# Mutating a nanobody against a small zinc finger protein

The target is a small CPxCG-related zinc finger protein from Halobacteria.

Target sequence: MVERTYRCSNCLDNTVSRGFDVSHLSVTCGDCGEFARFVNDDVFEQYRAFEEAPPDHLEWDRLDRAEKFMISDQVVREGRSIEDFEITEA

Starting nanobody: QVQLQESGGGLVQPGGSLRLSCAASGFTFSDYWMSWVRQAPGEGREWVSSISSSASLRYYADSVKGRFTIARDNVKNTLYLLMDSLKSDDTAVYYCARYDWLRDTRSWGQGTQVTVSS

In silico complex, binder last:
């Protein structure tokens, strides 16, 4: 029986554990008080990897956190290539 | 209440172009991610493209990458899909969808028909 850890994408501090393996769940965070998307540990680890070594073709620093988590989710959970994303100036 | 109204569909020859529009009202458009989804006859709905609330991030299904461009105007509360190099496989009803990233939910428009026929 394998538990999966899900981390609050708003505060990045609180985690919850569940007995299922999905990309995320949405609940009110007990720590920050916000209704938040809690991302699977594998999505969070991908997010951290991109924060440490941003993709070359994206202006990573111009993205907000939700955008960064969506890219990370699509890459690790949906198998998309990082090359499938683009950032616009406007 | 959330209202999404698609327009710009029509009959076009293969290799042609169309621009779809989606007028949004009843919510703060600039707060929401938006998507285009299509449904061909006898098939389920197929995600086409998404754009983040600020328009900073855009991404596409493999089947349309390089041919379609998603865009938004947060002043006019309008979502666009610029379709180039259209193929018969692009024939479908195209729906505008508001995506609530936090709740992982979608609100849908009524759709606009795109028909690509030689």
């Amino acid at each position: 029986m394998v538990e999966r850890t899900y981390r609050c994408s708003n505060c990045l501090d609180n985690t919850v554990s569940r007995g299922f393996d999905v990309s995320h769940l949405s609940v009110t965070c007990g720590d920050c008080g916000e209704f938040a998307r809690f991302v699977n540990d594998d999505v969070f680890e991908q997010y951290r990897a991109f924060e440490e070594a941003p993709p070359d073709h994206l202006e990573w620093d111009r993205l907000d956190r939700a955008e960064k988590f969506m890219i990370s989710d699509q890459v690790v959970r949906e198998g998309r290539s990082i090359e499938d994303f683009e950032i616009t100036e406007a | 209440q959330v209202q999404l109204q698609e327009s710009g569909g029509g009959l076009v020859q293969p290799g042609g172009s169309l621009r779809l529009s989606c007028a949004a009202s009843g919510f703060t458009f600039s707060d929401y991610w938006m998507s285009w989804v299509r449904q061909a006859p006898g098939e389920g709905r197929e995600w086409v493209s998404s754009i983040s609330s600020s328009a900073s991030l855009r991404y596409y299904a493999d089947s349309v990458k390089g041919r379609f461009t998603i865009a938004r105007d947060n002043v006019k509360n309008t979502l666009y899909l610029l379709m180039d190099s259209l193929k018969s496989d692009d024939t479908a009803v195209y729906y505008c969808a508001r995506y609530d990233w936090l709740r992982d939910t979608r609100s849908w428009g009524q759709g606009t028909q795109v028909t690509v026929s030689s």

The site combines a helical surface around target E67, M70 and I71 with strands carrying target F35, R37 and F85 to T88. The nanobody's CDR2 pairs backbone to backbone with target E86 and T88, while CDR3 reaches target F35 and R37. Numbering is sequential along each chain and follows no antibody scheme.

All structures and binding outcomes here are computed, not measured. Each mutant is built from the best design so far, the incumbent.

## L to A at position 57, D to T at position 104

Relative to the incumbent, these mutations make the predicted interaction much weaker. Binder L57 normally rests against target E67, I71 and F85, and binder D104 against target H24. The mutant cannot be placed reliably. Alanine plausibly leaves a hydrophobic patch uncovered, but either mutation could be responsible.

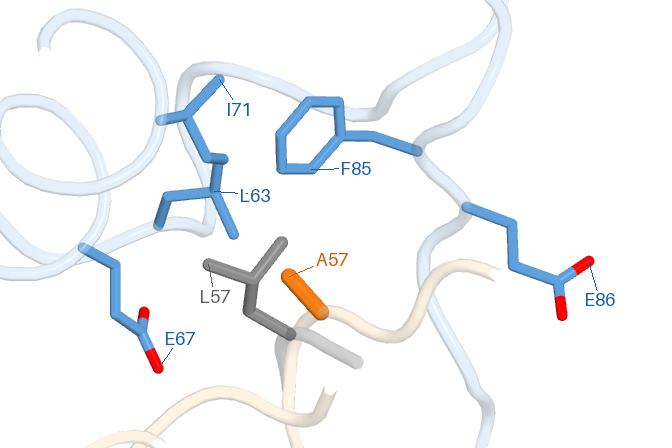
L to A at position 57, with the old side chain gray, the new one orange and target residues, including E67, I71 and F85, blue. Throughout, dashed lines are the polar contacts of just the one model drawn; the text goes by what most predictions agree on, which may be fewer bonds.

## W to S at position 33, L to N at position 57

This pair yields a much looser predicted binder, with no dependable pose. In the incumbent, binder W33 covers target A66, E67 and M70, beside the patch under binder L57. Smaller, polar replacements probably sacrifice nonpolar packing, though their effects cannot be separated.

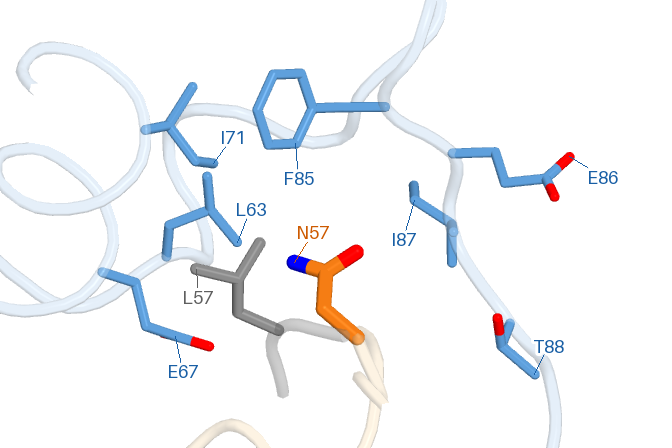
L to N at position 57, near target E67, I71 and F85.

## S to F at position 54, L to Y at position 102

This mutant is predicted to bind about as well as the incumbent, which stays. Binder F54 gives up serine's hydrogen bond to target E67 and only grazes target A90. Binder Y102 trades target S26 and F35 for S9, A66 and a backbone bond with R37. Binder W101 gains packing, while binder R58 loses its backbone pairing with target E86. The gains and losses may cancel.

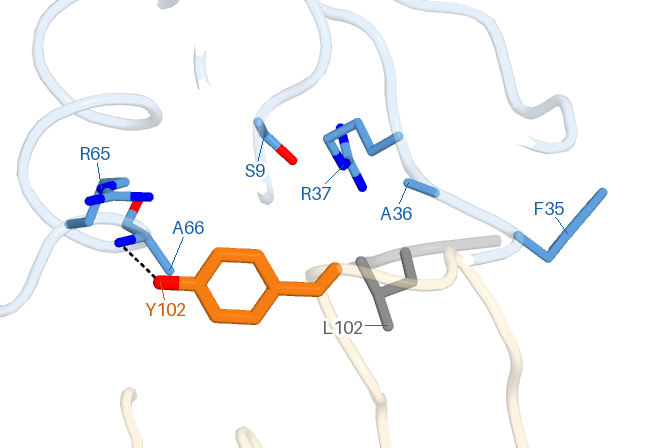
L to Y at position 102, near target S9, F35, R37 and A66.

## S to I at position 56

Compared with the incumbent, isoleucine here makes the modelled interaction much stronger. Binder I56 keeps the backbone bond to target T88 and adds packing against target I87, a hydrophobic neighbor that probably suits it better than it suits serine. Binder L57 also gains contact with target L63, and binder Y60 a hydrogen bond to target E86. This mutant becomes the incumbent.

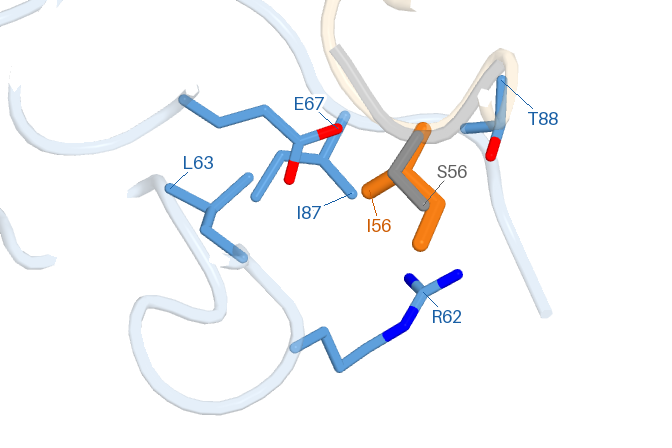
S to I at position 56, near target L63, I87 and T88.

## S to K at position 54, T to D at position 105

With these mutations, the nanobody is expected to bind more loosely than the incumbent. Binder K54 loses the hydrogen bond to target E67 and finds no lasting partner, despite its complementary charge. Binder position 105 has no stable contact before or after, and binder L102 slips off target F35. The lost contacts may explain the decline.

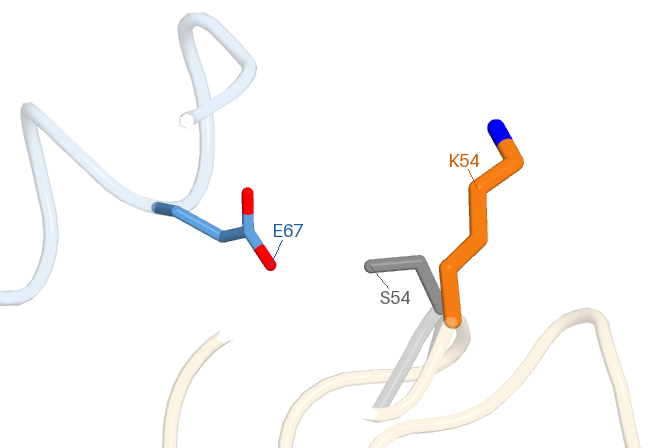
S to K at position 54, near target E67.

## D to T at position 104

This single mutant is by far the weaker predicted binder and has no trustworthy pose. Binder D104 lies against target H24, and threonine replaces its carboxylate with a neutral, branched group. That modest contact does not explain so large an effect.

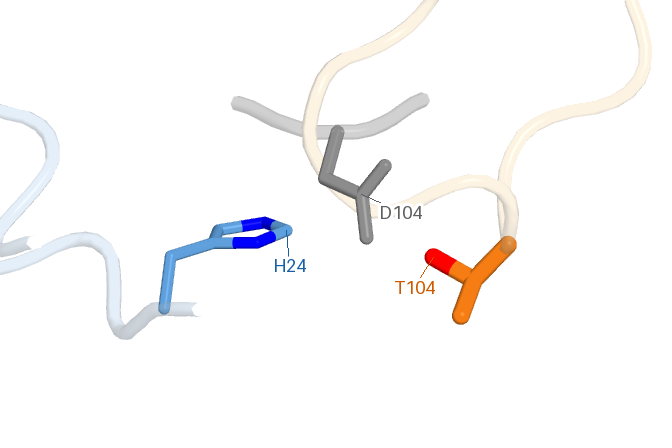
D to T at position 104, overlaid on the earlier design's pose beside target H24.

## L to K at position 57

Against the incumbent, lysine here greatly weakens predicted binding, and no reliable complex emerges. Binder L57 nestles among target L63, E67, I71 and F85. Burying a charge in this mostly hydrophobic setting is probably costly, even with a glutamate nearby.

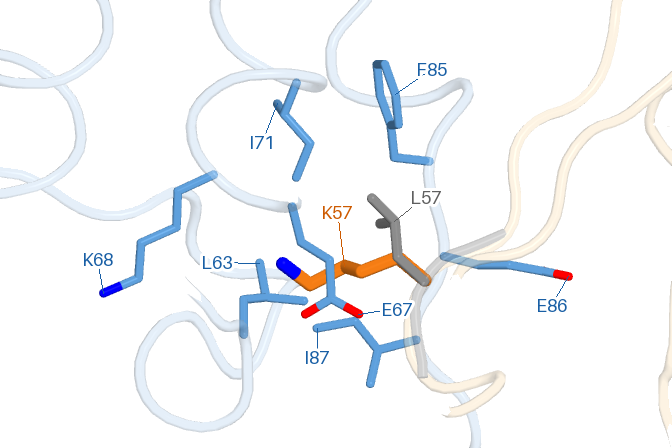
L to K at position 57, overlaid on the earlier design's pose near target L63, E67, I71 and F85.

## S to P at position 53, S to R at position 54

Together, these mutations give a tighter predicted binder. Where serine hydrogen-bonds to target E67, binder R54 forms salt bridges with target D64 and E67 and bonds to the backbone of target R62. Arginine's broad guanidinium group suits such a cluster of acceptors. Binder position 53 has no lasting contact either way, but proline may stiffen the loop, so neither mutation earns sole credit. Both join I56 in the new incumbent.

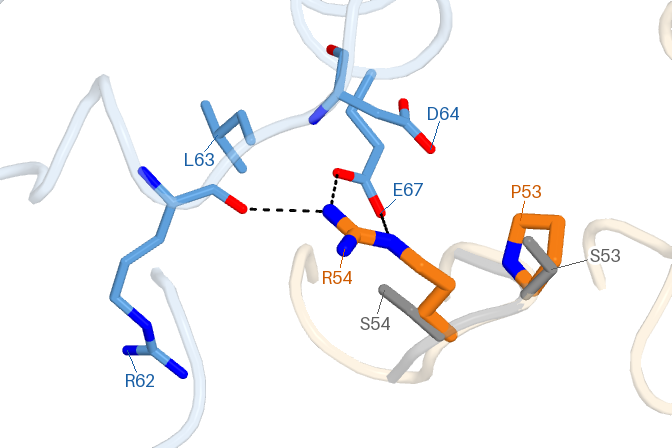
S to P at position 53 and S to R at position 54, near target R62, D64 and E67.

## Y to E at position 99, L to V at position 102

This mutant is computed to be the weaker binder. Binder E99 loses tyrosine's hydrogen bond to target R37, perhaps because glutamate is too short to reach. Binder V102 preserves leucine's contacts with target S26, F35 and A36, while binder Y60 loses its bonds to target D84 and E86. Position 99 is the likelier cause, but is not isolated.

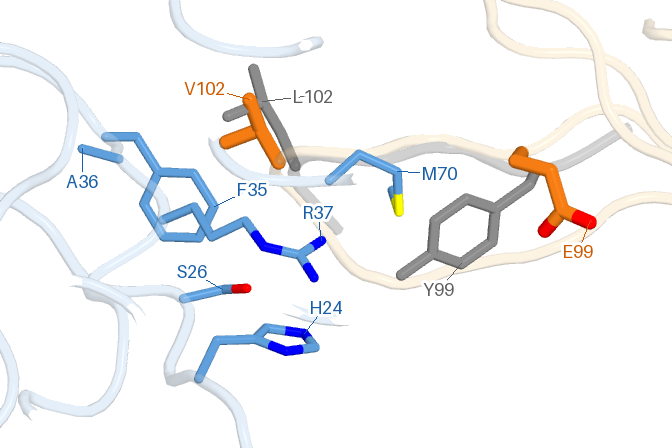
Y to E at position 99 and L to V at position 102, near target S26, F35 and R37.

## R to K at position 54, I to Y at position 56

Relative to the incumbent, this pair weakens the predicted interaction. Binder Y56 keeps the backbone bond to target T88, packs against target R62, L63 and I87, and hydrogen-bonds to target E59. Binder K54, however, retains none of arginine's contacts, and binder Y60 unpairs from target D84. These losses seem to outweigh anything tyrosine adds.

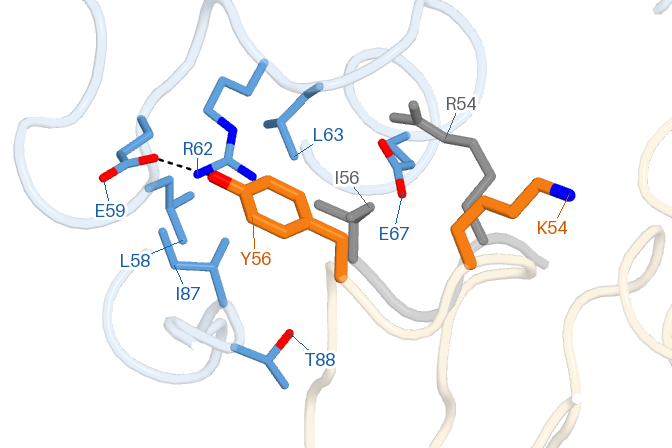
R to K at position 54 and I to Y at position 56, near target E59, E67 and I87.

## D to N at position 31

Asparagine here gives a binder predicted to be about as tight as the incumbent, which stays. Neither residue steadily touches the target, so the lost charge appears to matter little.

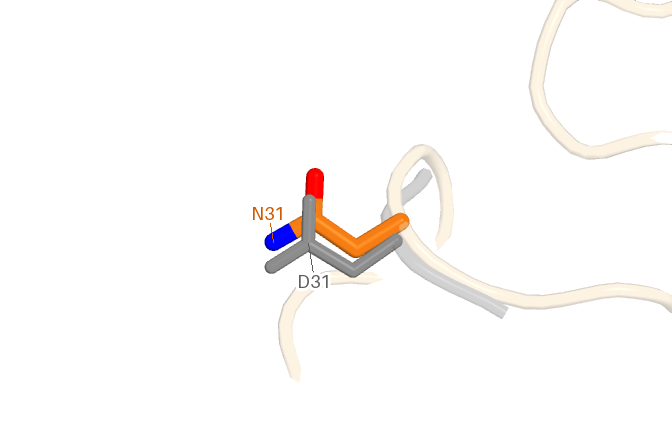
D to N at position 31, with no target residue close enough to draw.

## D to N at position 31, T to D at position 105

The double mutant is predicted to bind about as well as the incumbent and is not kept. Neither position engages the target before or after, although binder L102 gains contact with target R37. Tolerance of binder D105 suggests that lysine at position 54 causes the decline when those two are combined.

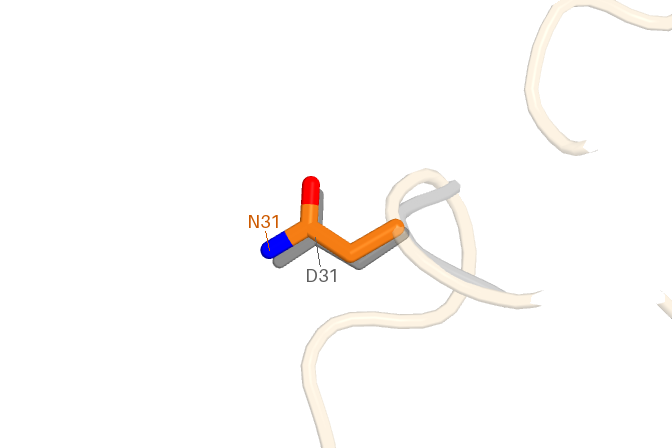
D to N at position 31 in the double mutant, with no target residue in drawing range.

## S to N at position 52, L to T at position 102

These mutations make the modelled interaction weaker than the incumbent's. Binder N52 still bonds to target E67, and binder T102 still meets target S26, F35 and A36. Elsewhere, binder Y99 and W101 gain packing on target M70 as binder Y59 loses it. Binder R54 stops packing against target D64, and binder Y60 unpairs from target D84. The interface may shift subtly, but the contacts offer no clear cause.

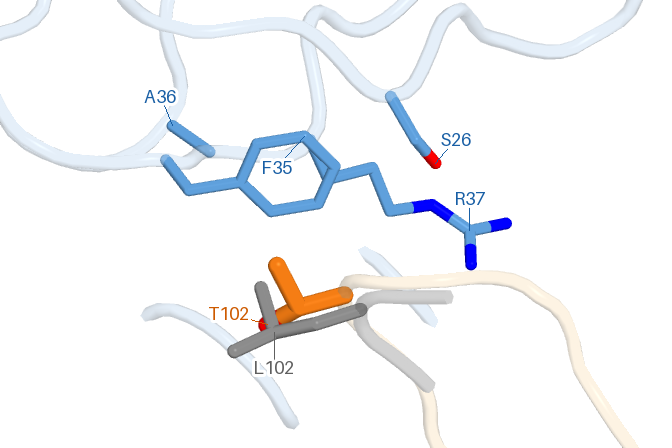
L to T at position 102, near target S26, F35 and A36.

## R to H at position 54

Histidine here produces a looser predicted binder. The salt bridges to target D64 and E67 vanish, along with the bond to target R62. Histidine, shorter and mostly neutral, apparently cannot replace them. This single mutation shows that binder R54 contributes even with P53 in place.

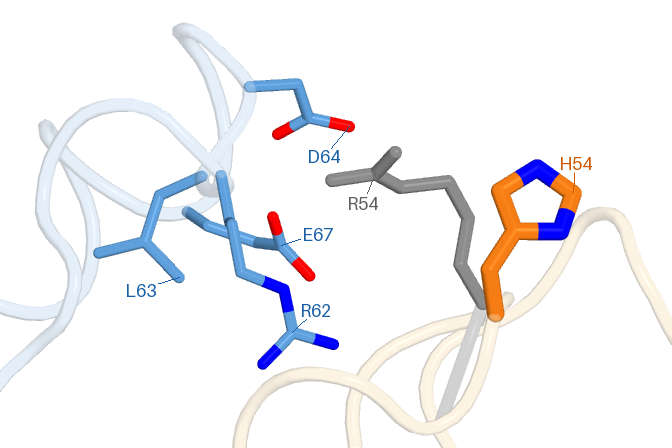
R to H at position 54, near target R62, D64 and E67.

## S to H at position 52, R to G at position 54

This mutant is expected to be much the weaker binder. Binder H52 keeps the bond to target E67, but binder G54 loses arginine's network and merely brushes target A90. Binder L57 also parts from target L63. Glycine's flexibility or histidine's bulk may add to the cost of losing arginine.

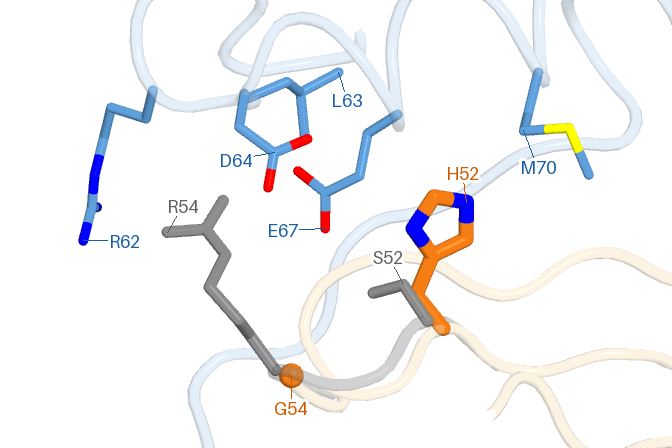
S to H at position 52 and R to G at position 54, near target D64, E67 and M70.

## I to Q at position 56, D to E at position 104

Compared with the incumbent, this pair sharply weakens predicted binding and leaves the pose uncertain. In the current incumbent, binder I56 bonds through its backbone to target T88, and binder D104 only skims target H24. Those contacts do not explain the drop, though both positions have already proved sensitive.

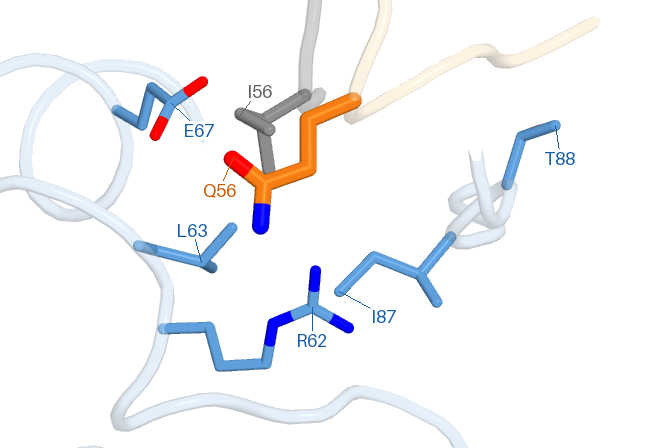
I to Q at position 56, near target L63, I87 and T88.

## R to H at position 54, I to A at position 56

The result of this pair is a far looser predicted binder. Binder H54 again loses arginine's contacts. Binder A56 keeps the backbone bond to target T88, while binder Y60 loses its own to target D84. The decline exceeds that from histidine alone, suggesting that isoleucine's side chain matters, even though its packing on target I87 is no longer steady in the incumbent.

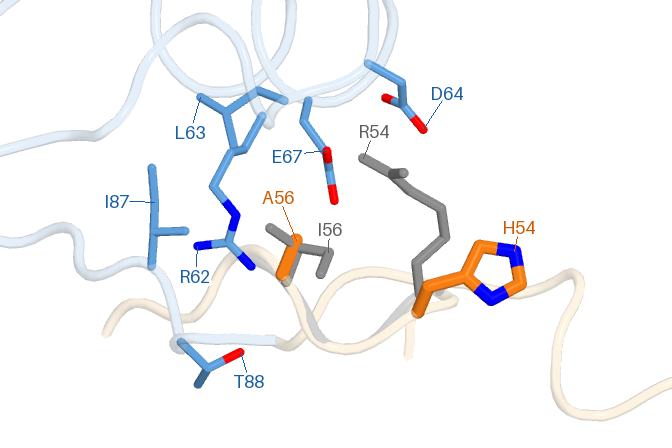
R to H at position 54 and I to A at position 56, near target D64, E67, I87 and T88.

## The final design and what the target favors

The best design carries S to P at position 53, S to R at position 54 and S to I at position 56. It is predicted to bind much more strongly than the start, with a confidently modelled interface.

Final sequence: QVQLQESGGGLVQPGGSLRLSCAASGFTFSDYWMSWVRQAPGEGREWVSSISPRAILRYYADSVKGRFTIARDNVKNTLYLLMDSLKSDDTAVYYCARYDWLRDTRSWGQGTQVTVSS

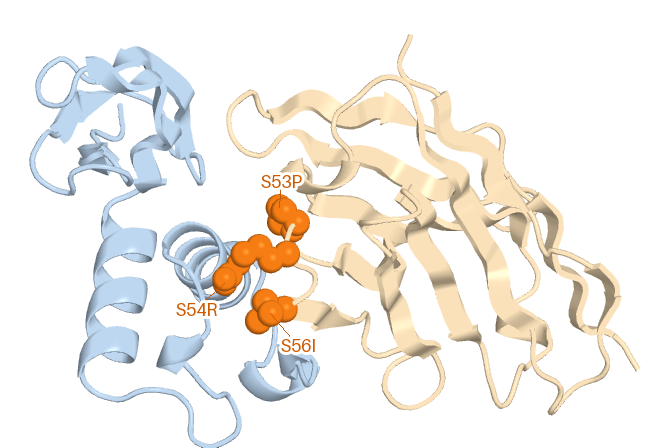
The final complex, with the target pale blue, the binder pale orange and the side chains changed from the start as orange spheres.

The predictions favor a binder whose CDR2 and adjoining framework pair with the backbone of target D84, E86 and T88. On the binder, they favor arginine at 54, tested alongside proline at 53, to reach target D64 and E67. They also favor hydrophobic isoleucine at 56, and leucine at 57 against target L63, I71 and F85.

Binder aromatics W33 and Y59 cover target M70, while binder Y99 and W101 engage target R37, though none is tested alone. Binder D104 is worth keeping despite its slight contact, whereas positions 31 and 105 tolerate the substitutions tried.

The predictions disfavor small or polar replacements at 57, serine or alanine at 56, and lysine, histidine or glycine in place of R54. At that acidic patch, reach and hydrogen-bonding geometry appear to matter along with charge.